User: The target is the (S)-ureidoglycine aminohydrolase cupin domain-containing protein from Actinomycetota.

Target sequence: MRAFSVRDAVLEADELDPAQIVSGTPAVSVLELGEGRGIWEITPGVVTDVEHDEIFVVLSGRATIEVEGGPAIEVGPGDVCLLDAGARTTWTVHETLRKVYQAH

Starting minibinder: REEKRRILEALRRMLEESGLFSEEEIEAILEAVEENDEENVIFVFDNGPIFAIIVILNGVVYLLIRKKERQQ

Modelled complex:
Amino acid sequence: MRAFSVRDAVLEADELDPAQIVSGTPAVSVLELGEGRGIWEITPGVVTDVEHDEIFVVLSGRATIEVEGGPAIEVGPGDVCLLDAGARTTWTVHETLRKVYQAH
Amino acid sequence: REEKRRILEALRRMLEESGLFSEEEIEAILEAVEENDEENVIFVFDNGPIFAIIVILNGVVYLLIRKKERQQ
Repeated sequence: MRAFSVRDAVLEADELDPAQIVSGTPAVSVLELGEGRGIWEITPGVVTDVEHDEIFVVLSGRATIEVEGGPAIEVGPGDVCLLDAGARTTWTVHETLRKVYQAH
Repeated sequence: REEKRRILEALRRMLEESGLFSEEEIEAILEAVEENDEENVIFVFDNGPIFAIIVILNGVVYLLIRKKERQQ
């Protein structure tokens, strides 16, 4: 069994397509844990994405997530969120957000 | 500490209620969690058929479980 500190787990920088950046200089980092799971982090900024089926738990940070055609929601530590494949989202990251996710 | 004891009790209940772990696996998971001093921590358990992530965050336990069998 492996253990990872929520705060101190080492993530590796991942490429963020410049076309996804709406404003700021957000940067993404990830640690893949296997089987569609990992720890993901993004620094402040505004980005767009097209989602996959996923559940995640916010570990730290704060963001507003807006789904095209739907409401904007605020997320922070301890929140559990579900994303549907194909959903078009805009993330406004207020504080560097780290999450653990299970995609599929 | 009292918080650690509550976390371990909650985790045991969640693991037992899932029906996916043997008693030996449950005890091994609980021992590993008990021995770890991190307040906010993620554990990854992989026994072949079962991949589980245990999140302990600010005294709350989250369990993300999926069987590794076919994805369909």

All structures and binding effects here are computed, not measured.

What do the binder mutations I42->F and F51->Y do in the first trial?

Model: They bring a large predicted loss, so the start remains the running best. Binder I42, in the first strand, contacts target V6, I39 and L59, while F51, in the second, lies against target L33, E35 and R37. The variant has no reliable pose. Phenylalanine may crowd position 42, but neither mutation is isolated.

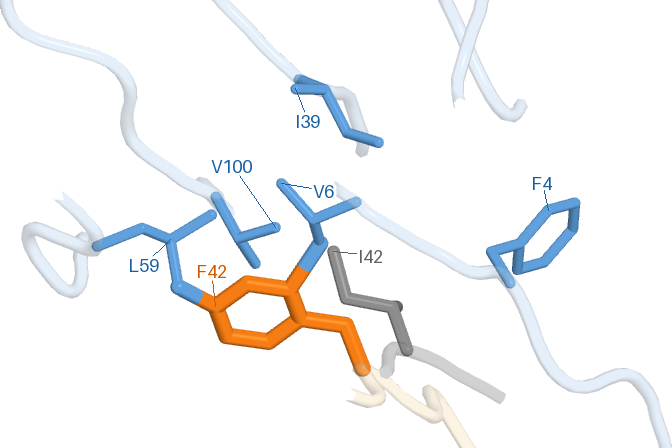
I42->F, with the old side chain gray, the new one orange, and target F4, V6, I39, L59 and V100 blue. Here and below, any dashes link polar atoms that lie close in one sampled model; only those that persist from model to model count as bonds in the text.

User: What about A28->D and E31->R in the second helix?

Model: Computed binding is essentially unchanged, and neither is kept. Neither position steadily touches the target before or after, which probably explains why the charges matter little.

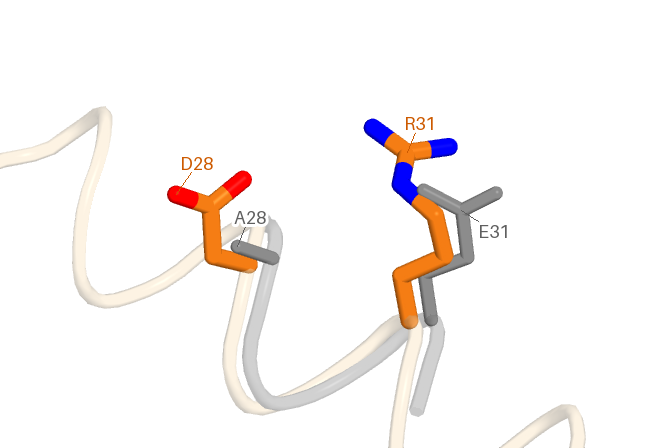
A28->D and E31->R, with no target residue near enough to draw.

User: And V55->I with Y62->W?

Model: The pair is computed to be unfavorable and is dropped. In the second strand, V55 only grazes the target, whereas I55 rests against target V57 and V100. In the third, W62 still meets target V57 and V80 but loses tyrosine's hydrogen bond to the target G78 backbone. That loss may outweigh the added packing.

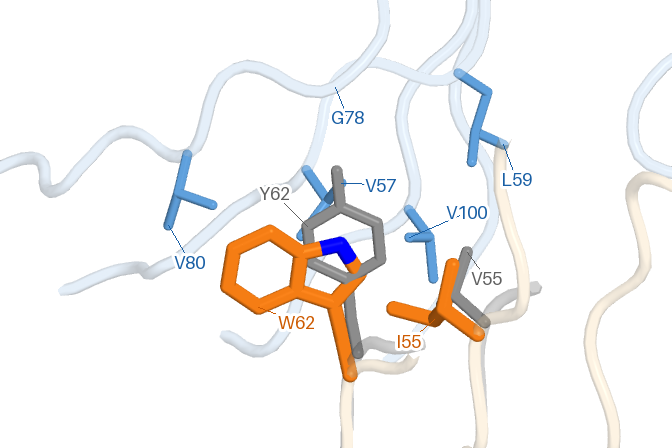
Y62->W and V55->I beside target V57, L59, G78, V80 and V100.

User: How do N40->R and R66->Y fare?

Model: Computed binding goes down sharply, and the running best stands. Loop residue N40 makes a backbone hydrogen bond with target V6, and third-strand R66 bonds to the backbones of target E35 and A103. The variant cannot be placed confidently, so the contacts do not reveal which mutation hurts.

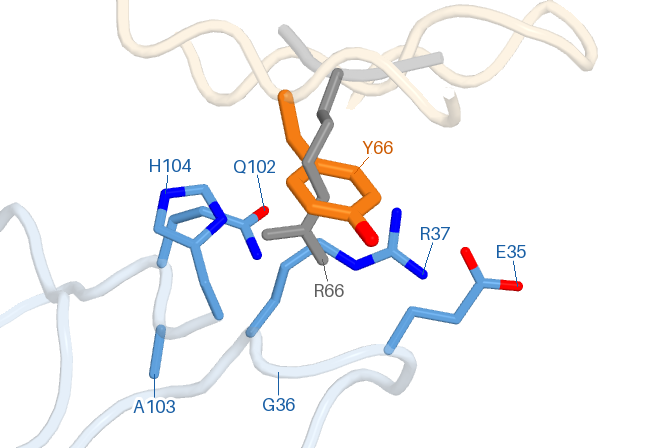
R66->Y near target E35, R37, Q102, A103 and H104.

User: What happens with I42->V and D46->E?

Model: This is a predicted gain, and both enter the running best. V42 keeps the backbone bond with target F4 and the contact with L59, giving up target V6 and I39. Further along the strand, D46 has no steady partner, but E46 forms a salt bridge with target R37. Glutamate's extra reach plausibly helps, though the credit cannot be divided.

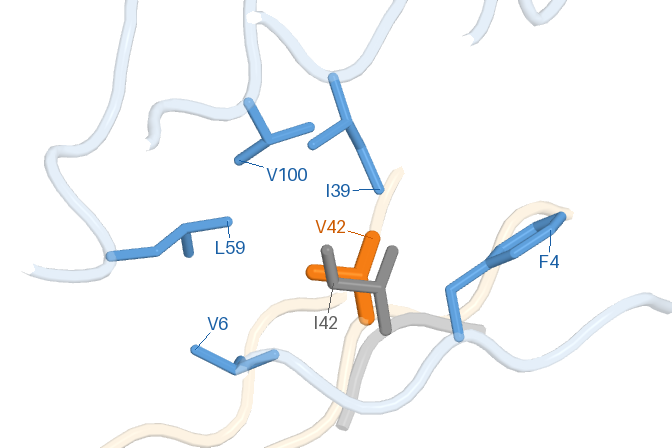
I42->V among target F4, V6, I39, L59 and V100.

User: What about E38->A with L64->Y?

Model: By the model, this variant is far less likely to bind, and it is discarded. Loop residue E38 only brushes target S5, while third-strand L64 sits against target I55. No dependable pose emerges afterward. Tyrosine may be too bulky for that hydrophobic spot, though an effect of E38->A cannot be excluded.

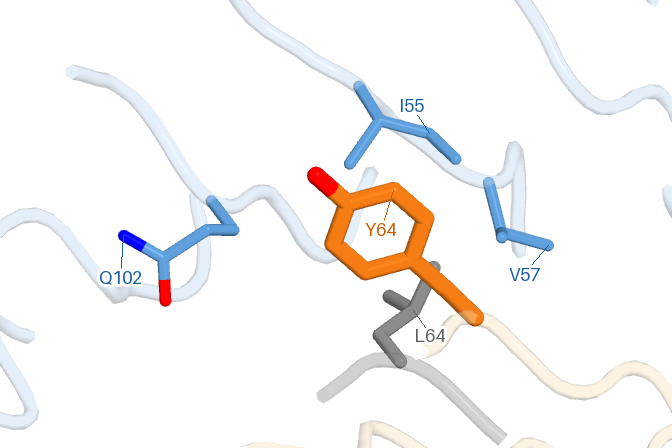
L64->Y beside target I55, V57 and Q102.

User: And A28->E with N40->D?

Model: Predicted binding holds about level, so neither is carried forward. D40 meets target V6 just as N40 does, through a backbone bond that either residue can supply. Position 28 still lacks a steady contact, although binder A32 now touches target M1.

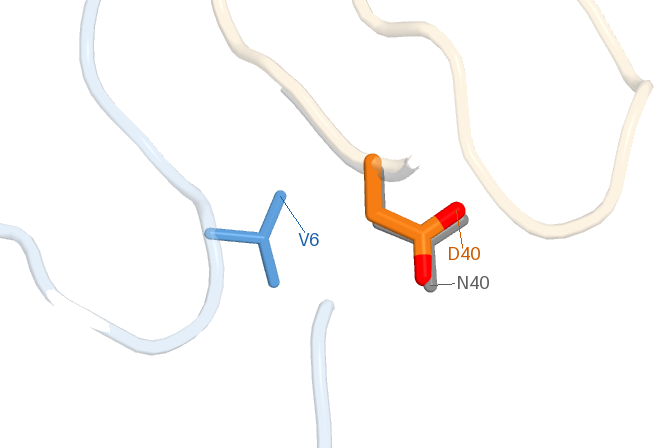
N40->D next to target V6.

User: What do I53->S and L57->F do in the second strand?

Model: They cause a large predicted loss and are dropped. I53 lies against target R37 and V100, while the small, polar serine hardly reaches the target. F57 retains target V6 and L59 but loses P77. The salt bridge from binder E46 and the contact between binder V42 and target L59 also vanish. New backbone bonds to target R37 apparently cannot offset the disturbed packing.

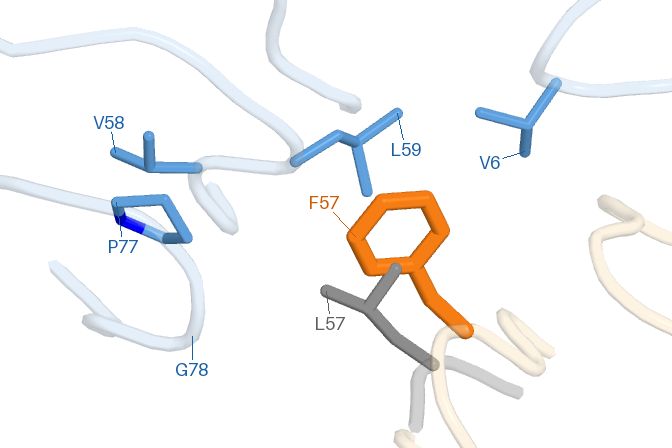
L57->F with target V6, V58, L59, P77 and G78.

User: How about Q72->Y alone?

Model: There is no clear predicted change, and Q72 stays. Neither side chain at the binder's C-terminus engages the target steadily. Elsewhere, the binder F45 backbone gains a bond to target R37, without evident benefit.

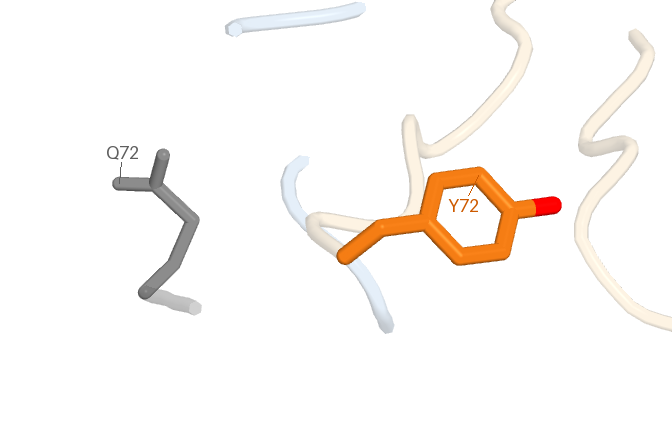
Q72->Y, with the old binder laid onto the new pose and no target residue close enough to draw.

User: And F45->H in the first strand?

Model: Computed binding stays about the same, so F45 remains. Both rings lean on target M1, suggesting that this contact tolerates a more polar ring.

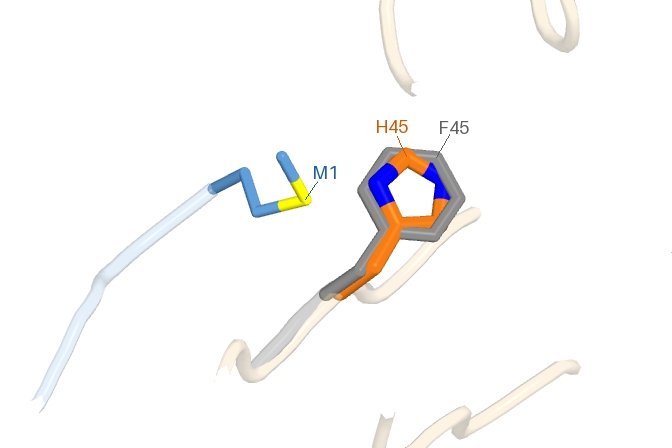
F45->H beside target M1.

User: What comes of binder R1->S with N40->D?

Model: Computed binding goes up, making this the running best. Binder position 1 has no steady target contact either way, and D40 preserves the backbone bond and packing with target V6, so the contacts do not explain the gain. N40->D is neutral alongside A28->E, which hints at a role for R1->S, but that mutation is never tested alone.

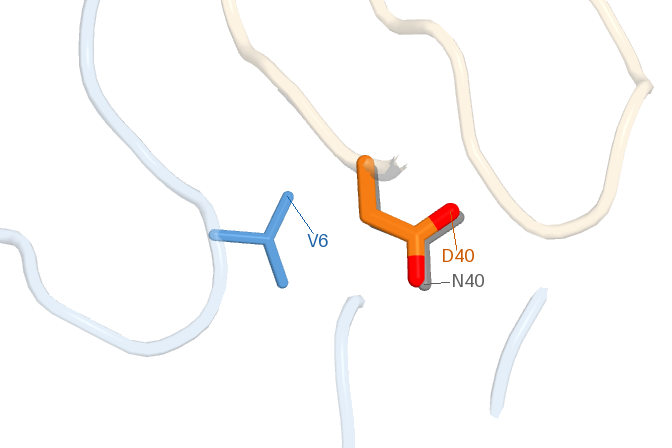
N40->D alongside target V6.

User: What about L57->F with R70->E?

Model: This is computed to be strongly unfavorable, and neither is kept. Loop position 70 has no steady contact in either form. F57 adds target P77 and G78 to leucine's contacts with V6 and L59, but binder V42 loses target L59. Both trials containing L57->F lose that contact, so the ring may displace its neighbor, although each includes another mutation.

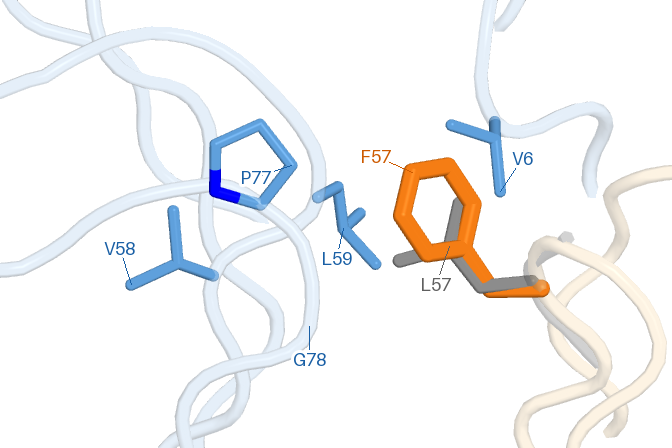
L57->F against target V6, V58, L59, P77 and G78.

User: And V42->G by itself?

Model: The predicted loss is large, so V42 stays. Valine pairs its backbone with target F4 and nestles against target L59 and V100, while the glycine variant has no reliable pose. Removing the side chain probably leaves a hydrophobic gap and loosens the pairing strand.

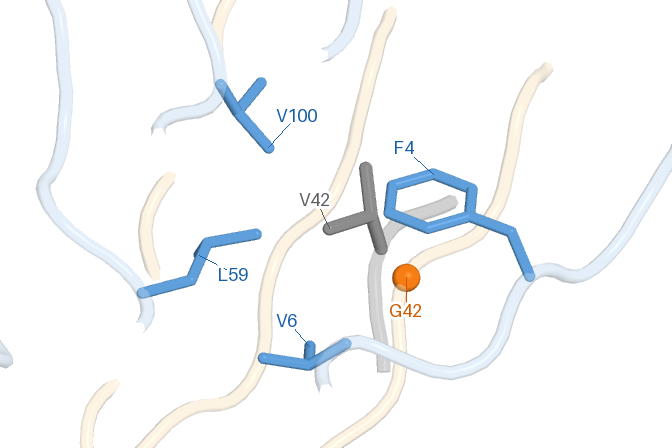
V42->G among target F4, V6, L59 and V100.

User: What does F51->A do?

Model: The design is more likely to bind, by the model, and becomes the running best. A51 still touches target E35 and R37 and adds a backbone hydrogen bond to target Q102. Target R37 also gains contact with binder V44 and a bond to the binder A52 backbone. Removing the ring may let the strands settle closer, outweighing a lost bond from binder R66 to target A103 and the approach of binder E46 to the similarly charged target E35.

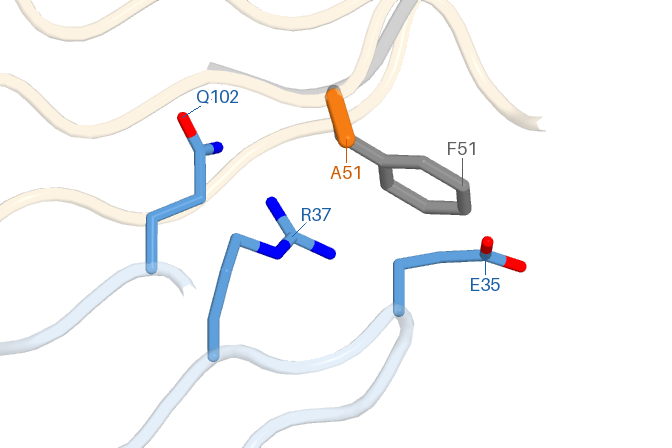
F51->A near target E35, R37 and Q102.

User: How do D40->L and A51->K fare?

Model: Computed binding goes down steeply, and both are dropped. D40 pairs with target V6 and A51 sits by target E35 and R37, but the variant cannot be placed with confidence. Lysine might crowd that site or repel target R37, and leucine might alter the loop; the trial does not separate these possibilities.

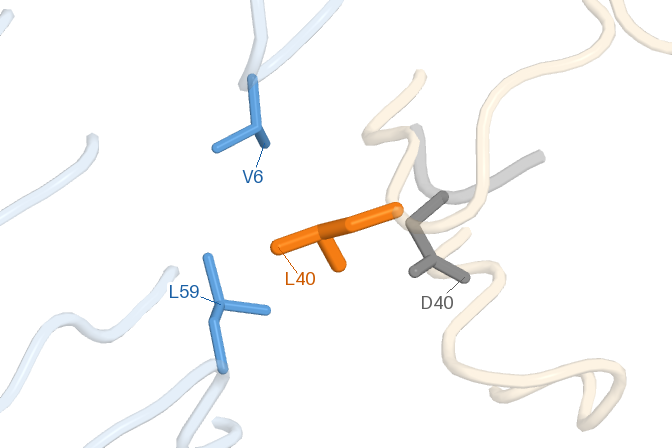
D40->L beside target V6 and L59.

User: And L57->P with K68->G?

Model: They produce a large predicted loss, leaving the running best unchanged. L57 covers target V6 and L59, and loop residue K68 touches target E35. No trustworthy pose remains afterward. Proline lacks a backbone NH and probably disrupts the second strand, while glycine removes the side chain that meets target E35.

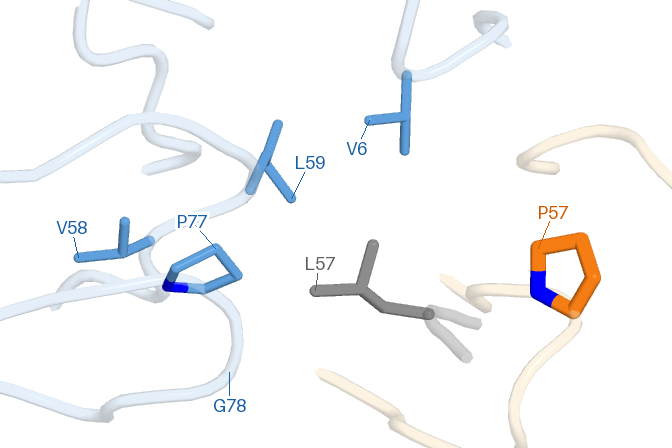
L57->P, with the variant laid onto the earlier pose, near target V6, V58, L59, P77 and G78.

User: Which design is best overall, and what does this target want?

Model: The best design carries R1->S, N40->D, I42->V, D46->E and F51->A, a large predicted gain over the start, with a confidently modelled interface.

Its sequence: SEEKRRILEALRRMLEESGLFSEEEIEAILEAVEENDEEDVVFVFENGPIAAIIVILNGVVYLLIRKKERQQ

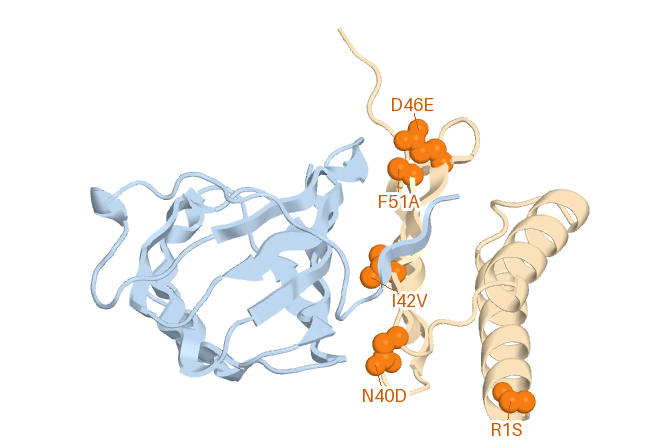
The final complex, with the target pale blue, the binder pale orange and side chains that differ from the start as orange spheres.

The predictions favor backbone pairing of binder positions 40, 42 and 44 with target V6, F4 and R2. Around it, they favor aliphatic side chains: binder V42, V44, I53 and L57 cover a hydrophobic surface formed by target F4, V6, L33, L59 and V100. Binder F43 and F45 rest on target M1, with histidine tolerated at 45, and Y62 supplies both packing and a hydrogen bond to target G78.

Near target R37, the predictions favor a small alanine at binder 51, the only gain isolated to one mutation, and probably a glutamate at 46 for the salt bridge.

They disfavor glycine at binder 42. With less certainty, because the mutations come in pairs, they also disfavor aromatics at 42, 57, 64 and 66, tryptophan at 62, serine at 53, proline at 57, lysine at 51, and arginine or leucine at 40.